User: The target is a four-helix bundle copper-binding protein from Gemmata obscuriglobus.

Target sequence: MGQPKGTRHDAAFESCAKACNDCEQVCTSCATHCADLLAQGQKDHQKTLATCRDCATTCAAAARIVAAKGPFADLICTACADACKRCGDACDQFKDDPMMKQCADECRRCEKVCRDMPARTGAKGK

Starting binder: SMLSKEQEVAFDIIEEHGEKPFKSVEELRAYVRRNYPDLSESEVERVVSITSVVMRPIRAARKERQ

Predicted starting complex, target first:
């Protein structure tokens, strides 16, 4: 029998799934933070709240699908990267807020990991 | 990370139908009611919402690759 084909492949999936899990948790915290600010009367966070919730949801789905090595892991990673880019952009509107800065930084990191996943797994080929 | 019941159902649907998305939210809702009859109306709507949020960017990514 040949060498185990999936060992390095498995590590790439596991690393991306972890990045998505980490990002989901930070985006959930940031969404809660936005909701708290809206409840205090700060009106500008409604779009960012929605964006963080969508990003957190997409990251949660990506983490699960990537960990399972599902047949469309590359597509969910592209979707997650796009969601993370939008969430990072939304959080960057509030740079002086430490929670928003933390969320933007995490979104940028997760976006890069998700963008790189197809190349690292060979899913794109060529 | 601990998934809610609605997230678990939604992610199962996404895993099964990610390559062949539903034609409409109404088709997805009908599918959820038929295949998960124990869910309350609010649970069905949360499953539909979660599934839709994730499937929208998947559809965009698929279109970009065409």
């Amino acid at each position: 029998m040949g060498q185990p084909k999936g060992t390095r492949h498995d590590a790439a999936f596991e690393s991306c799934a972890k990045a998505c899990n980490d990002c989901e948790q930070v985006c959930t915290s940031c969404a809660t933070h936005c909701a708290d600010l809206l409840a205090q009367g700060q009106k500008d966070h409604q779009k960012t709240l929605a964006t963080c919730r969508d990003c957190a949801t997409t990251c949660a789905a990506a983490a699960r699908i990537v960990a399972a090595k599902g047949p469309f892991a590359d597509l969910i990673c592209t979707a997650c990267a796009d969601a993370c880019k939008r969430c990072g952009d939304a959080c960057d509107q509030f740079k002086d807020d430490p929670m928003m800065k933390q969320c933007a930084d995490e979104c940028r990191r997760c976006e890069k990991v998700c963008r790189d996943m197809p190349a690292r797994t060979g899913a794109k080929g060529k | 990370s601990m998934l809610s019941k609605e997230q678990e159902v939604a992610f199962d649907i996404i895993e099964e139908h990610g390559e062949k998305p539903f034609k409409s939210v109404e088709e997805l809702r009908a599918y959820v009611r038929r295949n998960y009859p124990d869910l309350s109306e609010s649970e069905v709507e949360r499953v539909v919402s979660i599934t839709s949020v994730v499937m929208r960017p998947i559809r965009a990514a698929r279109k970009e690759r065409q």

Reply: All structures and binding effects here are computed, not measured in a laboratory.

User: Binder S1, in a loop, grazes target E24, and E8, in helix 1, grazes target R64. Would S1->K with E8->W be worth keeping?

Reply: No, predicted binding declines, and no reliable pose emerges. Losing an acid near R64 may not be the cause, since bulky tryptophan or the added lysine could also be responsible.

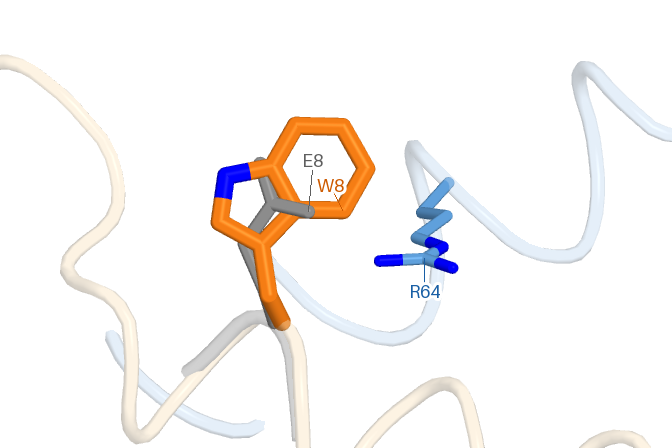
E8->W near target R64, overlaid on the starting pose, with the old side chain gray, the new one orange and target residues blue. Only one of the repeated predictions is pictured each time, with dashes for its possible hydrogen bonds; only those that persist from model to model count as bonds in the text.

User: Binder V54, in helix 3, rests against target T57 and A61. Does V54->F make the association less stable?

Reply: Yes, it is predicted to be less stable, with no dependable placement. Valine sits close against small side chains, probably leaving too little room for a ring.

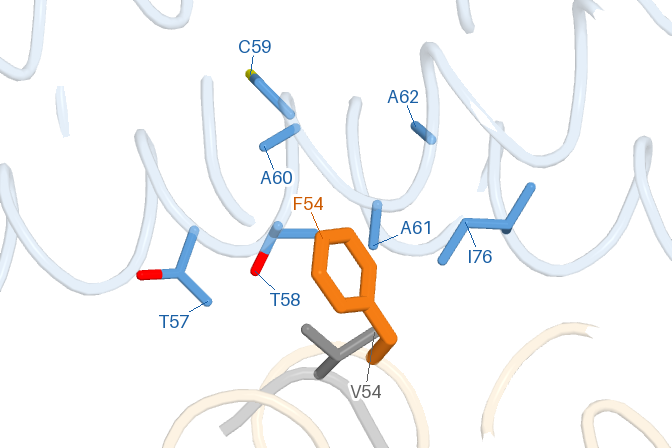
V54->F overlaid on the starting pose, near target T57, T58, A61 and I76.

User: In binder helix 3, P57 contacts target A79 and A61 contacts target T78. Does P57->M with A61->L give a stronger or weaker binder?

Reply: A weaker one, by prediction, with an uncertain pose. Leucine could crowd T78 where alanine fits, but the methionine's effect cannot be separated out.

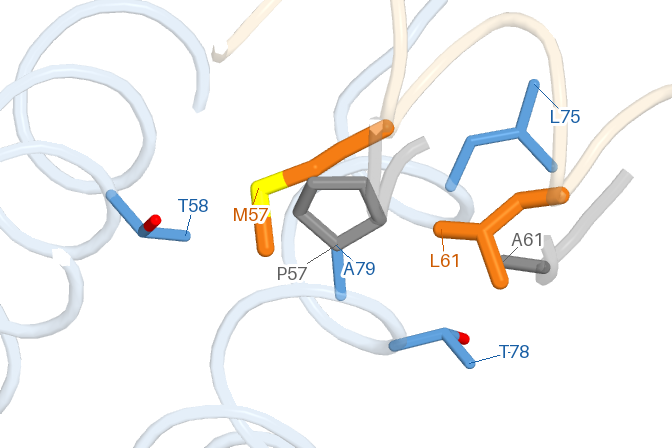
P57->M and A61->L with target T58, L75, T78 and A79.

User: In binder helix 1, F11 covers target A60, A61 and R64, while I14 meets target F72. Would F11->L with I14->A be worth adopting?

Reply: No, computed binding falls and the mutant finds no clear pose. Both edits shrink hydrophobic side chains, which probably leaves the target surface less well covered.

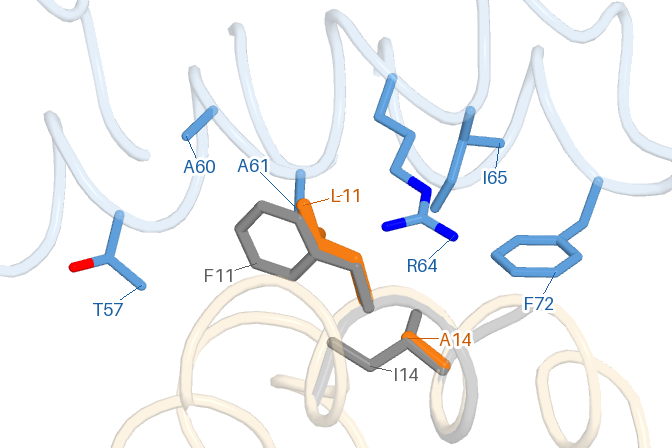
F11->L and I14->A overlaid on the starting pose, near target A60, A61, R64 and F72.

User: Binder E8 grazes target R64, and V53, in helix 3, lies against target D54 and T57. Does E8->Q with V53->L destabilize the complex?

Reply: No, the modelled association becomes more stable, making this mutant the current lead. Q8 still only grazes R64, and L53 keeps the same partners. Leucine's longer reach may improve packing, but the contacts don't show which edit helps.

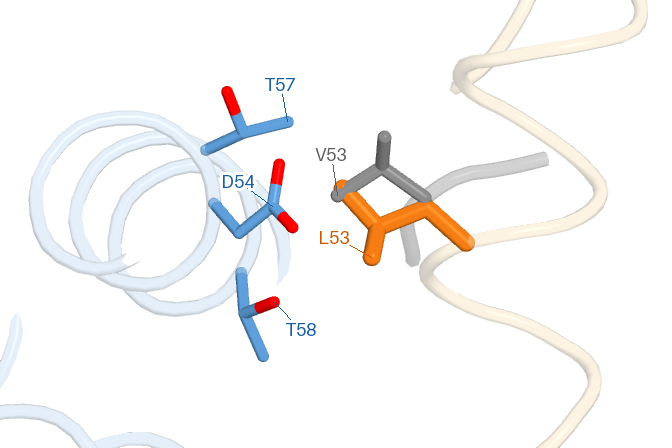
V53->L with target D54, T57 and T58.

User: Binder loop residue E19 lies against target P71 and F72. Is the E19->Q mutant stronger or weaker than the current lead?

Reply: Much weaker in the prediction, with no trustworthy pose. Glutamine is nearly the same size, so the charge may matter, perhaps to the binder's own loop. These nonpolar contacts don't explain the loss.

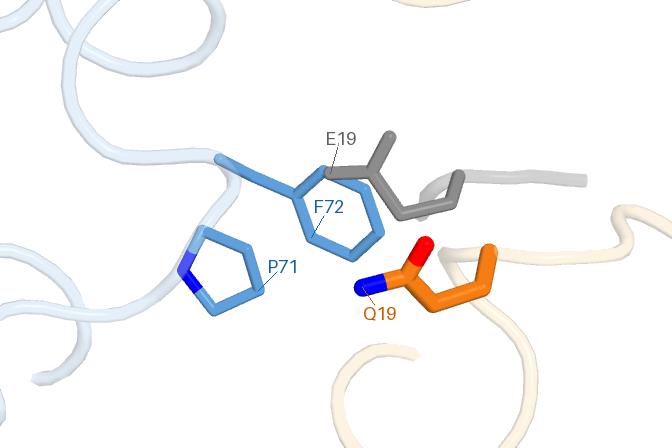
E19->Q with target P71 and F72.

User: In the current lead, binder V54 contacts target A61. Would V54->E be worth keeping?

Reply: No, predicted binding drops sharply, and the binder cannot be placed reliably. Glutamate likely buries an unpaired charge. Together with the phenylalanine result, this suggests a site for something small and nonpolar.

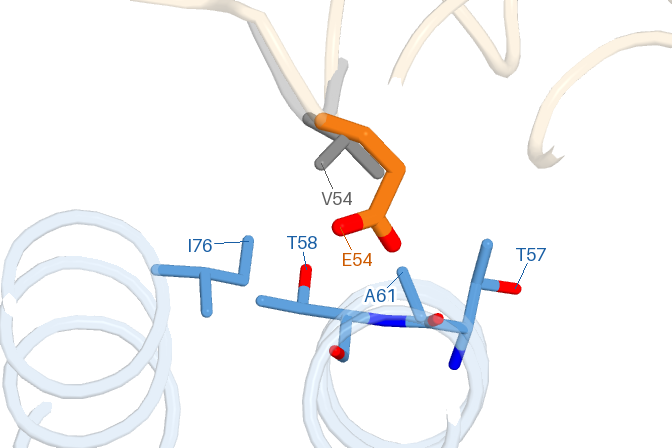
V54->E overlaid on the current lead's pose, near target T57, T58, A61 and I76.

User: Binder G18, in a loop, just brushes target F72. Does G18->D make the association less stable?

Reply: Yes, far less stable as modelled, with no settled pose. The loop may need glycine's backbone freedom, and a carboxylate is a poor neighbor for an aromatic face.

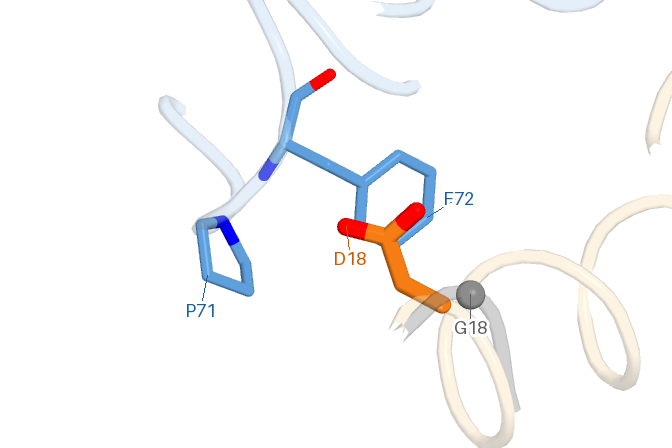
G18->D overlaid on the current lead's pose, near target P71 and F72.

User: Binder I14 presses on that same target F72. Is the I14->D mutant stronger or weaker?

Reply: It is expected to be much weaker, and its pose is unresolved. Aspartate replaces hydrophobic contact with a short, charged group. Like the earlier mutant containing alanine here, it suggests F72 needs a substantial nonpolar partner.

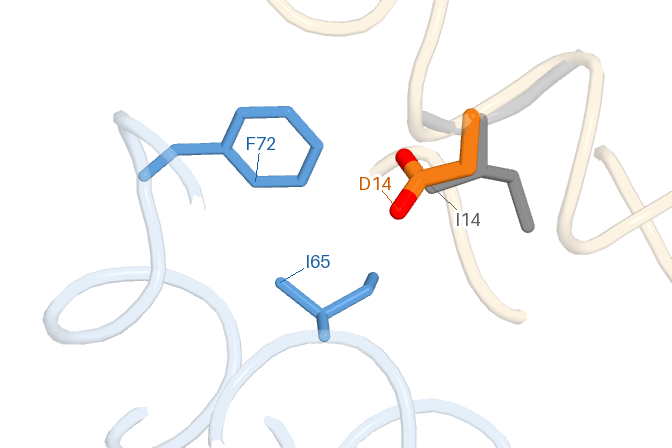
I14->D overlaid on the current lead's pose, near target I65 and F72.

User: Binder Q7, in helix 1, skims target T57, and binder A61 contacts target T78. Would Q7->M with A61->G be worth adopting?

Reply: No, computed binding declines steeply, leaving no credible pose. Glycine removes the methyl group facing T78 and may loosen helix 3, though methionine could also contribute.

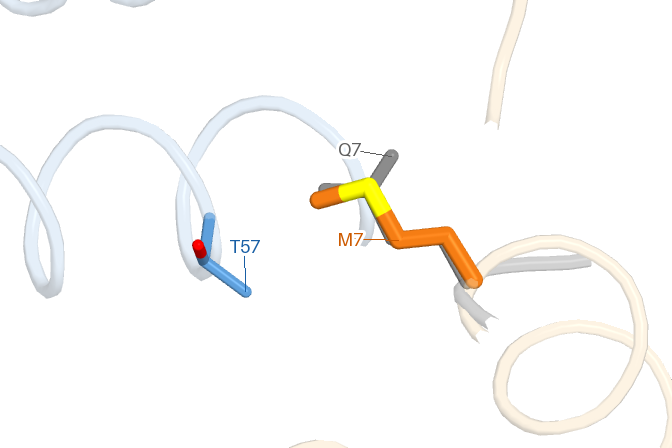
Q7->M overlaid on the current lead's pose, near target T57.

User: Binder loop residue L3 leans on target R64. Does L3->Y, paired with A61->V opposite target T78, destabilize the association?

Reply: Yes, severely in the prediction, and the placement is uncertain. Tyrosine may be too bulky, or branched valine may suit the helix poorly. Leucine, glycine and valine at binder position 61 all accompany losses, but always alongside another edit.

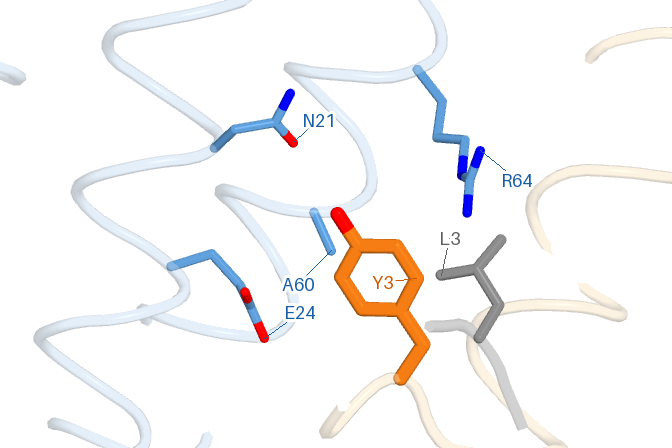
L3->Y with target N21, E24, A60 and R64.

User: Binder E15, in helix 1, forms a salt bridge with target R64 and touches I65. Binder I58, in helix 3, contacts target F72, L75 and I76. Does E15->A with I58->V bind more strongly or weakly?

Reply: Much more weakly, by prediction, with no firm pose. Alanine cannot form the salt bridge and valine offers less hydrophobic surface, so either could be costly.

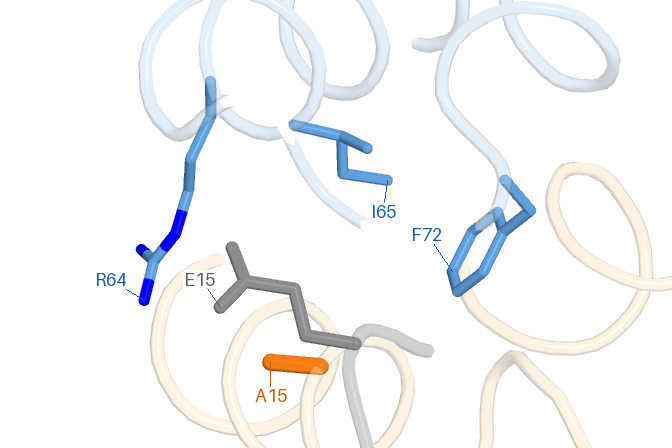
E15->A overlaid on the current lead's pose, near target R64, I65 and F72.

User: Binder P57 touches only target A79. Would P57->F be worth keeping?

Reply: Yes, predicted binding improves greatly, and this becomes the current lead. F57 reaches target T58, A79, D82, A83 and R86. Binder A61 also gains contact with A79, while binder E64 comes near the like-charged target D82. The ring probably fills space that proline leaves empty. Removing proline may also steady the helix, although the earlier methionine, paired with A61->L, brings no gain.

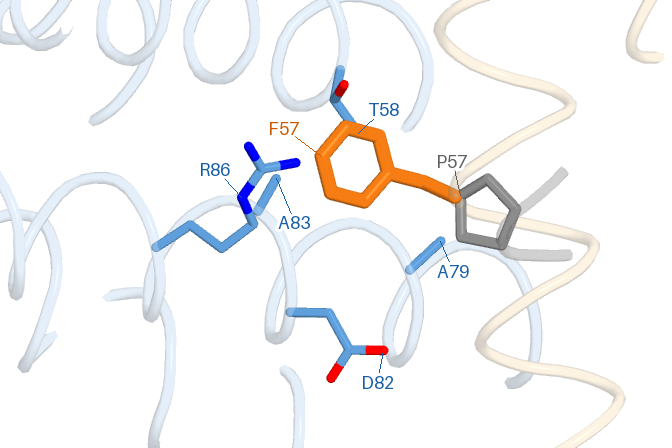
P57->F with target T58, A79, D82, A83 and R86.

User: Binder I58 now contacts target L75 and I76, and R62, also in helix 3, lies against L75. Does I58->V with R62->L make the association less stable?

Reply: No, it is computed to be more stable, and both edits join the current lead. V58 contacts F72 and L75, L62 stays on L75, and binder V54 regains target T57. Leucine plausibly suits this hydrophobic patch better than arginine, though neither edit is isolated. Valine's acceptability here casts suspicion on E15->A in the earlier pair, although the surrounding design differs.

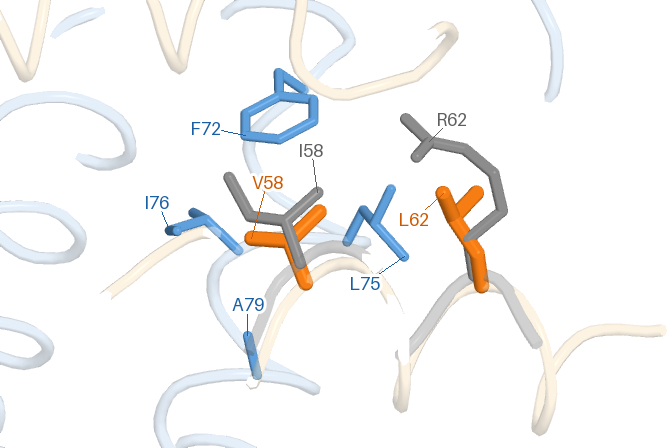
I58->V and R62->L with target F72, L75, I76 and A79.

User: Binder F57 covers target A79, D82 and A83. Binder R65, in helix 3, forms a salt bridge with target D74, hydrogen-bonds to its backbone and to T78, and touches L75. Is F57->N with R65->K stronger or weaker?

Reply: Far weaker, as predicted. N57 hydrogen-bonds to target D54, T58 and R86, K65 only rests on T78, and binder M55 gains contact with target F72. The new bonds apparently cannot replace the ring's packing and arginine's network, and lysine's positive charge alone does not preserve the salt bridge.

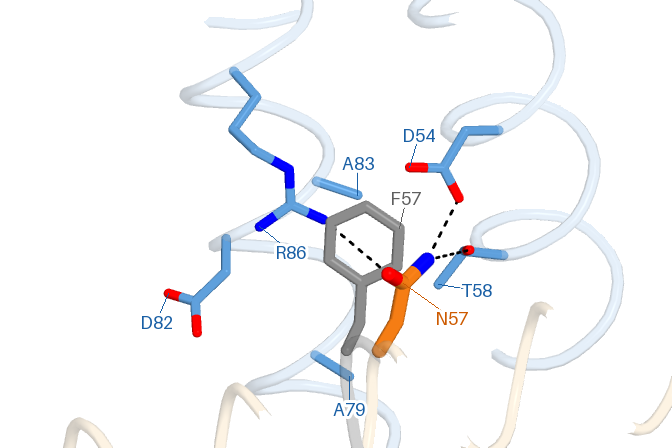
F57->N with target D54, T58, A79, D82, A83 and R86.

User: Binder E64, in helix 3, sits near target D82, another acid. Would E64->A be worth adopting?

Reply: Not especially; predicted binding barely changes, so the current lead stays. A64 makes no consistent target contact. Any repulsion is probably mild, perhaps screened by water.

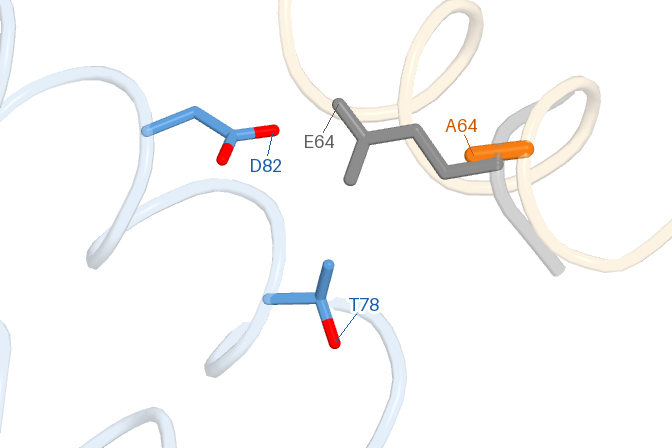
E64->A with target T78 and D82.

User: Binder F11 covers target A60, A61 and R64, and binder E19 touches target F72. Does F11->M with E19->H destabilize the association?

Reply: Yes, the modelled association is much less stable. M11 keeps the same partners, but H19 only brushes F72, and binder I14 loses its contact there. Poorer coverage of F72 may be responsible, consistent with E19->Q also faring badly, though losing the ring at position 11 could matter too.

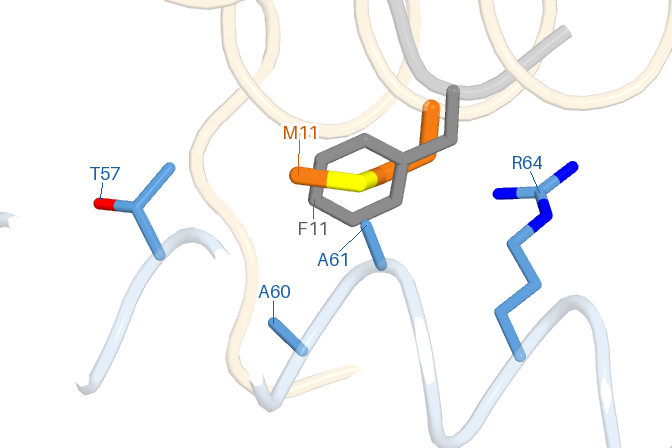
F11->M with target T57, A60, A61 and R64.

User: Which design is best overall, and what does this target want?

Reply: The best carries E8->Q, V53->L, P57->F, I58->V and R62->L. It is predicted to bind far better than the start, with a confidently modelled interface.

Final binder: SMLSKEQQVAFDIIEEHGEKPFKSVEELRAYVRRNYPDLSESEVERVVSITSLVMRFVRAALKERQ

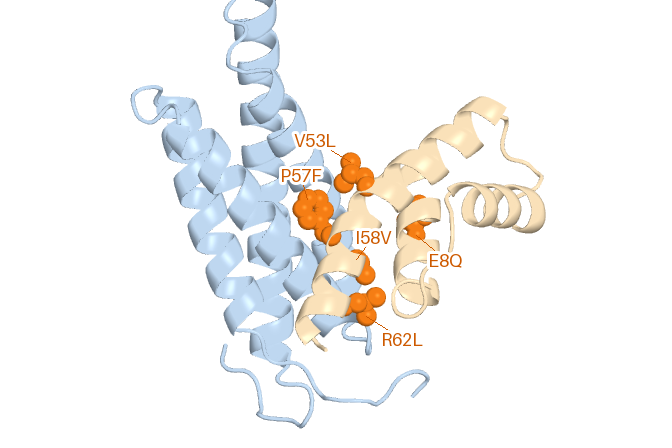
The final complex, with the target pale blue, the binder pale orange and side chains that differ from the start as orange spheres.

The predictions favor close hydrophobic packing from binder helices 1 and 3. The clearest gain comes from an aromatic ring at binder position 57, over target A79, D82 and A83. Binder V54 is best kept small and nonpolar, with L53 beside it on target D54 and T57. Binder I14, V58 and L62 supply nonpolar cover for target F72 and L75, and the binder's loop there favors G18 and E19. Keeping binder F11 over target A60, A61 and R64, and binder A61 against target T78 and A79, also looks sensible, though that evidence comes from paired edits.

Charged partners complete the modelled interface: binder D12 pairs with target R64, binder R56 with target D54, and binder R65 with target D74. Binder E15, beside target I65, seems worth retaining too.

The predictions discourage acids at binder positions 14, 18 and 54, a ring at 54, and trading hydrophobic cover for small or polar side chains. Removing the like charge at position 64 offers little.